# Nanobody mutations against a PIN family toxin

The target is a putative bacterial toxin-antitoxin system toxin component of the PIN family.

Target sequence: MKIVLDTNVLISALFWHGLPHKLLRLIEKGTFTLCITTVLLEELRDVLSRPFFLSRIKERKTSCEELLAAILDMAELYPDKKIDSVIKNDPDDDKVLSCALVSGAKYIITGDPHLLKLKNWSDISILTPHQFLNLIK

Starting nanobody, numbered sequentially rather than by an antibody scheme: QVQLVESGGALVQPGGSLRLSCAASGFTVSRSLMRWYRQAPGKEREWVAGMTGRRGRTSYEDSVKGRFTISRDDARNTVYLQMNSLKPEDTAVYYCNVWYLREYWGQGTQVTVSS

This is the structural model for those sequences.
């Protein structure tokens, strides 16, 4: 089963215990296939480069490179694809929608209210981590 | 300094085979996203194949599936593109590309498939 995680869900999974972290563990085990594009990978890198996250990375005695390499080890990479804007004034949401479309993912896992308001888009279900984990019980 | 050096481009007959090499330095290929692109005359550059992570997960553009194989030699820090059953439409400059924190390109190597 192919899924897309937005960048904030990935960040939460990497740094904190909780439902996003549980999802990442299931992806590592091969229960789900995480789909990513170069555009999303660069967004993740840019967030990891912010001072707050750099300090967390240093405390863990790791690096941005090691965290990105870990995502590359567990994810399937798809080509970037341009799509028409779906959510006004939020090009970051277009990146997530585009990744799901090009990969054939059935689920987008996000906490973003703008994406969640779509509920379903192009036969893709948009859910919170809580909603998705309850669905697959 | 990240560097990518492609080699192995040649003139080959239709149905022939060719192996392209991309020698990488300044990073470890098993910790990056390695890709091959190609650009035919008068056309946009297009993605051909990719390989990512220590597990070496591969992906291919539909028109090359079953004919082209991306592989790597971690000891030599080199990525390969094995091209079989070559067709005239495979004629292009082939580029090695890496994403390692940012994007880097090689200089390209010319592949010509002539009748």
């Amino acid at each position: 089963m192919k899924i897309v995680l937005d960048t904030n869900v990935l960040i939460s999974a990497l740094f904190w215990h909780g439902l996003p972290h549980k999802l990442l563990r299931l992806i590592e085990k091969g229960t789900f296939t995480l789909c990513i594009t170069t555009v999303l990978l660069e967004e993740l890198r840019d967030v990891l480069s912010r001072p707050f996250f750099l300090s967390r990375i240093k405390e863990r005695k790791t690096s941005c490179e090691e965290l990105l390499a870990a995502i590359l080890d567990m994810a399937e990479l798809y080509p970037d694809k341009k799509i028409d804007s779906v959510i006004k004034n939020d090009p970051d949401d277009d990146k997530v929608l585009s990744c799901a479309l090009v990969s054939g993912a059935k689920y987008i896992i996000t906490g973003d209210p703008h994406l969640l308001k779509l509920k379903n888009w192009s036969d893709i279900s948009i859910l919170t981590p809580h909603q998705f984990l309850n669905l697959i019980k | 300094q990240v560097q990518l050096v492609e080699s192995g481009g040649a003139l080959v007959q239709p149905g022939g085979s060719l192996r392209l090499s991309c020698a990488a330095s300044g990073f470890t290929v098993s910790r990056s996203l390695m890709r091959w692109y190609r650009q035919a005359p008068g056309k946009e550059r297009e993605w051909v194949a990719g390989m990512t992570g220590r597990r070496g997960r591969t992906s291919y553009e539909d028109s090359v599936k079953g004919r082209f194989t991306i592989s790597r030699d971690d000891a030599r820090n080199t990525v390969y593109l094995q091209m079989n059953s070559l067709k005239p439409e495979d004629t292009a400059v082939y580029y090695c590309n890496v994403w390692y924190l940012r994007e880097y390109w090689g200089q390209g190597t010319q592949v010509t498939v002539s009748s």

All structures and effects described here come from computational prediction, not measurement.

## Trial 1

The predicted effect of L33A/T52S on binding is strongly favorable. The starting nanobody has no reliable placement on the target. Now A33 in CDR1 rests against target L72 and L77, while S52 in CDR2 hydrogen-bonds to the backbone of target L72 and A75. Smaller side chains probably let the loops approach closely, though neither mutation can be credited alone. This becomes the best design so far.

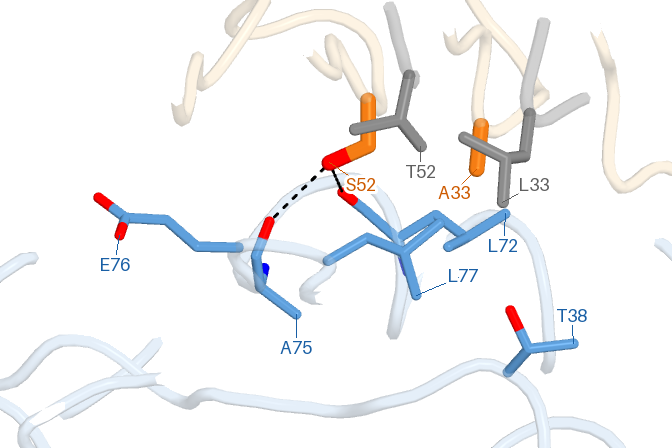
L33A/T52S near target L72, A75 and L77, with old side chains gray, new ones orange and target residues blue. The close-ups each come from a single predicted structure, whose polar contacts are dashed; some don't hold up in repeat predictions, and the text doesn't count them.

## Trial 2

Here we model W99V/Y100F, and it appears to impair binding severely. In CDR3, W99 lay against target L41, E42, R45 and L68 and hydrogen-bonded to E42, while Y100 packed against and hydrogen-bonded to target E65. The variant has no dependable pose. Losing the broad indole, the tyrosine hydroxyl or both could be responsible, and we keep the trial 1 design.

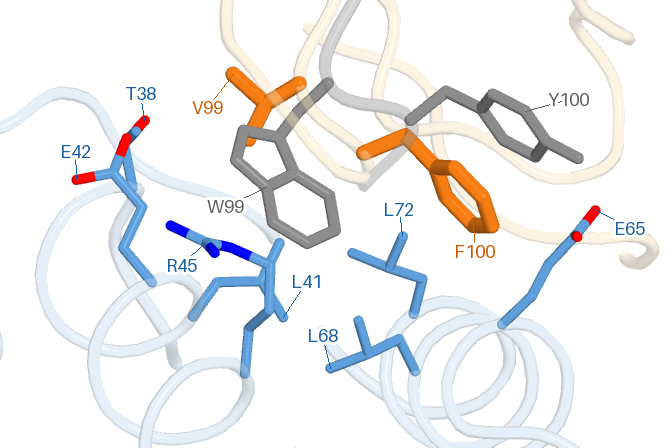
W99V/Y100F with target L41, E42, R45, E65 and L68.

## Trial 3

When S32N is introduced, the predicted complex is much weaker. S32 in CDR1 only grazed target L72, and asparagine finds no stable partner. The losses are in CDR2: R57 and S59 give up hydrogen bonds to the backbone of target M74 and L77, respectively, and S59 leaves target Y78. The larger residue may disturb how the nanobody sits, so serine stays.

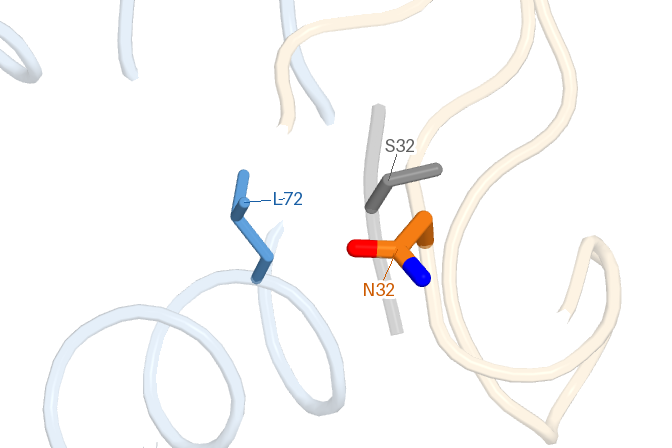
S32N beside target L72.

## Trial 4

The computed effect of S32N/W99Y is strongly detrimental. N32 again lacks a steady contact. Y99 packs against target T38, L41 and E42 and hydrogen-bonds to target R45, but misses the tryptophan's contact with L68. Binder R35 and R55 gain contacts, while S52 loses both hydrogen bonds and R31 its salt bridge to target E66. Since S32N is damaging alone, we cannot judge the tyrosine, and neither is kept.

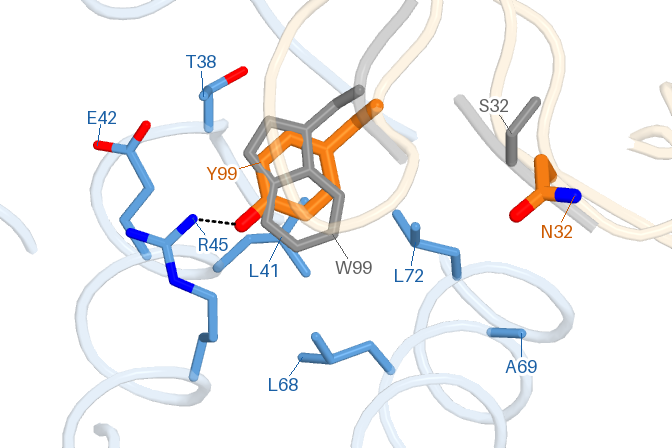
S32N/W99Y with target T38, L41, E42, R45, L68 and L72.

## Trial 5

Modeled next is S32L/R54W, which appears to weaken binding greatly. R54 in CDR2 engaged target D73 through a salt bridge, packing and a main-chain hydrogen bond. Tryptophan cannot pair with that charge, and leucine, like asparagine, may be too large at 32. No convincing pose emerges to separate these explanations, and the pair is dropped.

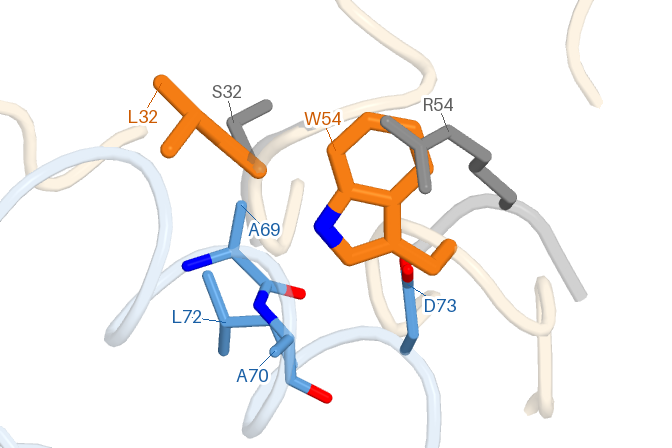
S32L/R54W laid onto the earlier design's pose, near target L72 and D73.

## Trial 6

With A33K/L101I, the complex is predicted to be far weaker, and its placement becomes uncertain. Lysine puts a long, charged chain where alanine met target L72 and L77, which seems a poor match. L101 in CDR3 packed against target E65 and hydrogen-bonded through its main chain to target R45, an arrangement that β-branched isoleucine might distort. Both are discarded.

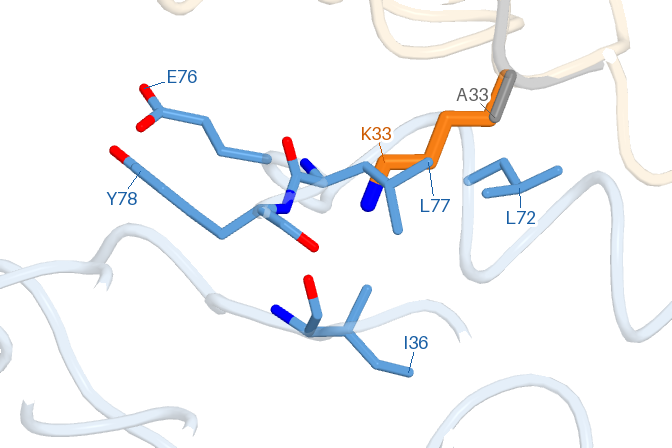
A33K laid onto the earlier design's pose, near target L72 and L77.

## Trial 7

The effect of S52T/R55S on modeled binding is very unfavorable, leaving no reliable pose. Restoring threonine adds a methyl group where S52 bonded to the backbone of target L72 and A75. Serine at 55 is probably too short to copy the arginine's hydrogen bond to the backbone of target E28. The result fits a preference for serine at 52 without proving it, and the pair is rejected.

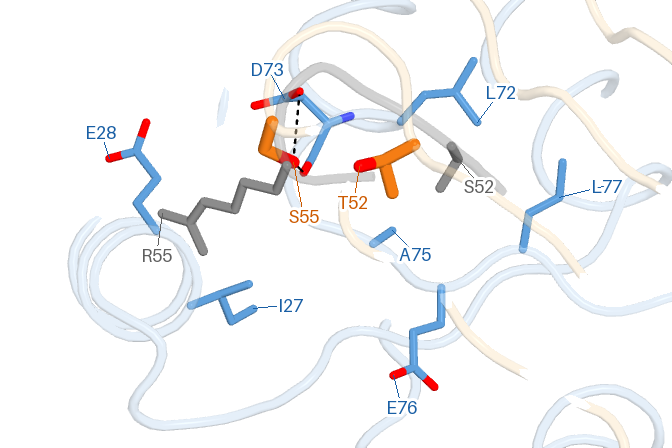
S52T/R55S with target E28, L72 and A75.

## Trial 8

G53I is modeled on its own and appears to impair binding sharply. G53 in CDR2 only brushed target L72 and D73, yet replacing it leaves no credible pose. There may be no room for a side chain, or the loop may need backbone angles that favor glycine. G53 stays.

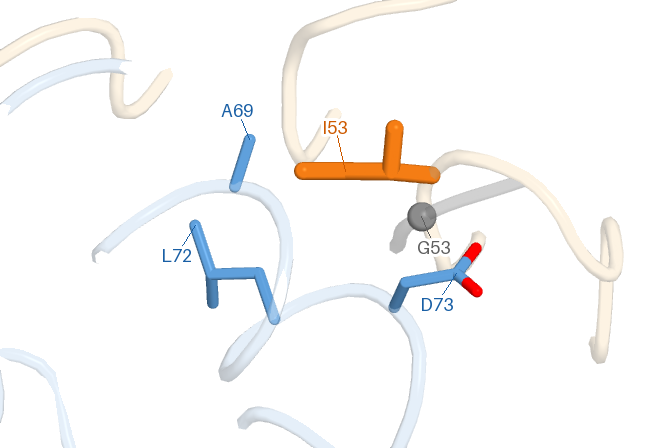
G53I near target L72 and D73.

## Trial 9

When S52R/G53Y/Y100D is introduced, the computed complex is much weaker and has no settled arrangement. Two bulky residues replace the small ones beside target L72, D73 and A75, and aspartate brings a negative charge where Y100 bonded to target E65. Crowding and repulsion are both plausible, and none of the three is kept.

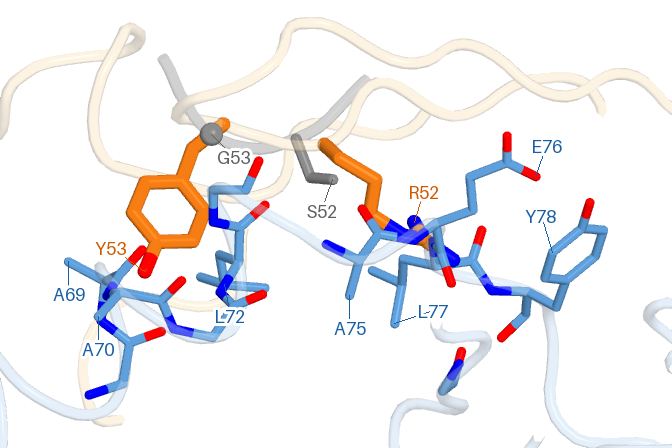
S52R/G53Y laid onto the earlier design's pose, near target L72, D73 and A75.

## Trial 10

The predicted effect of G53Q is severely detrimental, again without a trustworthy pose. Flexible, polar glutamine fares as poorly as hydrophobic isoleucine next to target L72 and D73. That points to space or backbone geometry more than polarity, and we retain glycine.

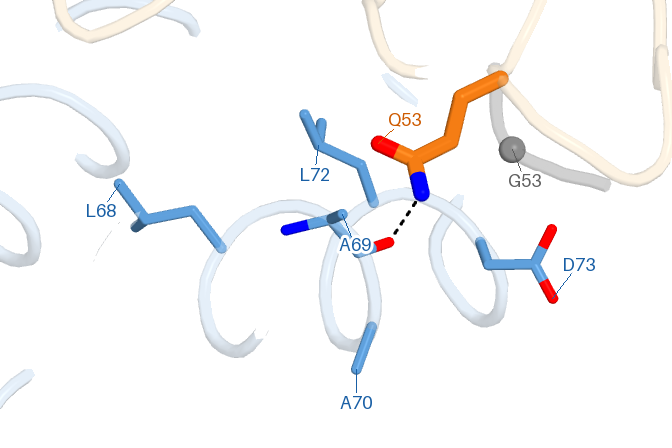
G53Q near target A69, L72 and D73.

## Trial 11

In this case we model A33P/G53N/Y100W, and binding appears greatly impaired. Proline constrains the backbone where A33 met target L72 and L77, and tryptophan removes the hydroxyl that could bond to target E65. With no reliable pose we cannot apportion blame, although replacing G53 has been enough by itself. The trial 1 design remains the best design so far.

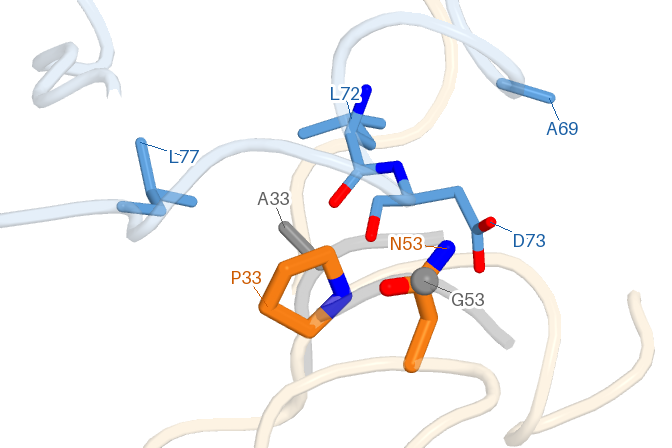
A33P/G53N with target L72, D73 and L77.

## Trial 12

When R35H is introduced, the predicted complex is tighter. R35 in CDR1 hydrogen-bonded to target T38 and packed against target L77. Histidine keeps only the L77 contact, and binder W99 now reaches T38. A shorter, largely uncharged residue probably suits the neighboring leucine better. H35 is carried forward.

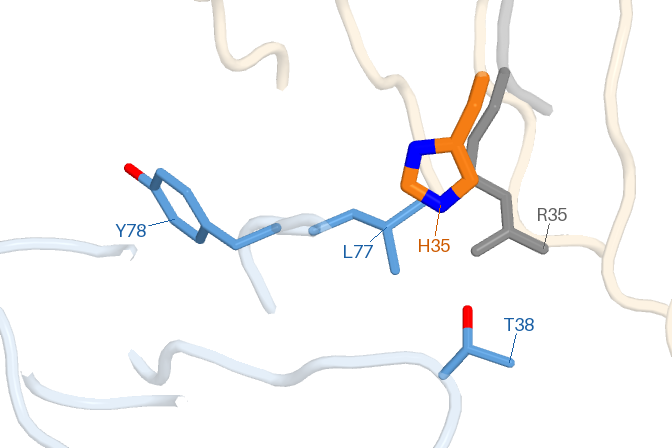
R35H with target T38 and L77.

## Trial 13

The computed effect of S59Y is essentially neutral. Tyrosine preserves the hydrogen bond to the backbone of target L77 and extends packing from target Y78 to E76 and L77. Binder H35, Y37 and G53 also gain contacts, but S52 loses its hold on target L72 and A75. These changes may cancel, and the trial 12 design stands.

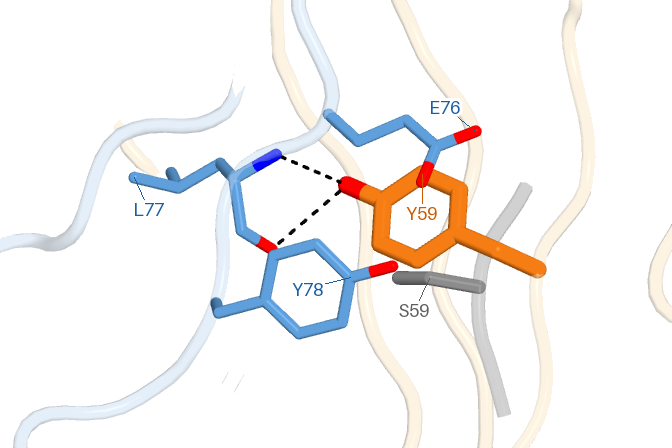
S59Y with target E76, L77 and Y78.

## Trial 14

Modeled here is H35I, which appears to enhance binding. Isoleucine touches target L77 just as histidine did. Elsewhere, binder R55 gains packing on target D73 and binder R57 loses it on target M74. The contacts alone hardly explain the gain, but an aliphatic side chain is a plausible partner for leucine. I35 joins the best design so far.

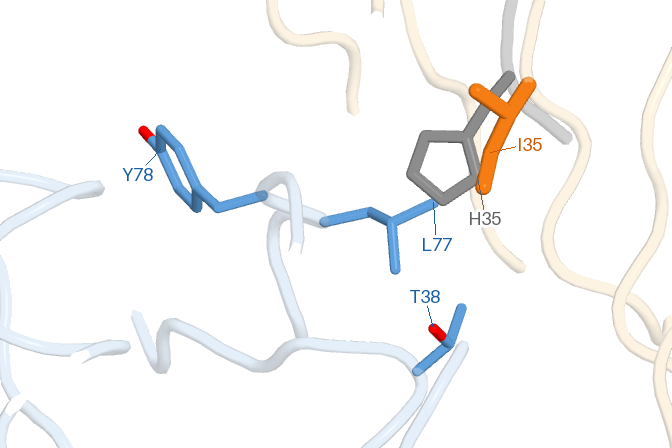
H35I with target T38, L77 and Y78.

## Trial 15

With R55L/S59Y/Y100R, the complex is predicted to be tighter, and the pose shifts. L55 gives up the arginine's hydrogen bond to target E28, but packs against target D73 and M74 and bonds to D73 backbone to backbone. Y59 again spans target E76, L77 and Y78, and R100 replaces the tyrosine's contacts with a salt bridge to target E65.

Binder R31 loses its salt bridges to target E65 and E66, and A33 trades target L77 for L72. Binder Y37 gains target P79, and S52 bonds to the backbone of target D73. S59Y was neutral earlier, but no single mutation can be credited here. All three are kept.

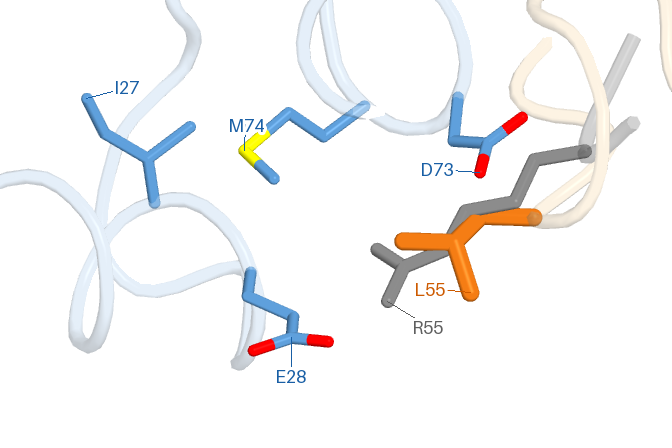
R55L with target E28, D73 and M74.

## What this target wants from a binder

The best design overall carries L33A/R35I/T52S/R55L/S59Y/Y100R. It has a confidently modeled interface and is predicted to bind far better than the starting nanobody.

Final sequence: QVQLVESGGALVQPGGSLRLSCAASGFTVSRSAMIWYRQAPGKEREWVAGMSGRLGRTYYEDSVKGRFTISRDDARNTVYLQMNSLKPEDTAVYYCNVWRLREYWGQGTQVTVSS

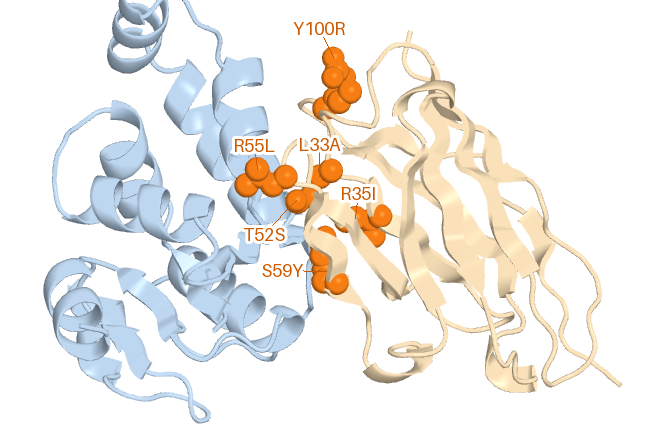
The final complex, with the target pale blue, the nanobody pale orange and side chains that differ from the start as orange spheres.

The predictions favor small residues facing target L72 and D73: binder S32, A33, S52 and G53, the last two hydrogen-bonding to the target's backbone. Around them they favor nonpolar and aromatic packing. Binder I35 meets target L77, L55 meets M74, Y59 covers E76 through Y78, and W99 lies against L41, L68 and L72. Framework Y37 and W47 meet target P79, and binder L101 packs against target R45 and E65.

Arginine appears to suit the acidic sites, with binder R54 pairing with target E28 and D73, and R100 with target E65. Binder R57 adds hydrogen bonds to the backbone of target I27 and E28.

The clearest things to avoid are replacing G53, enlarging S32 and keeping arginine at 35. Bulk at 33 or 52, loss of R54 or W99, and an acid at 100 also look unfavorable, though these were tested only alongside other mutations.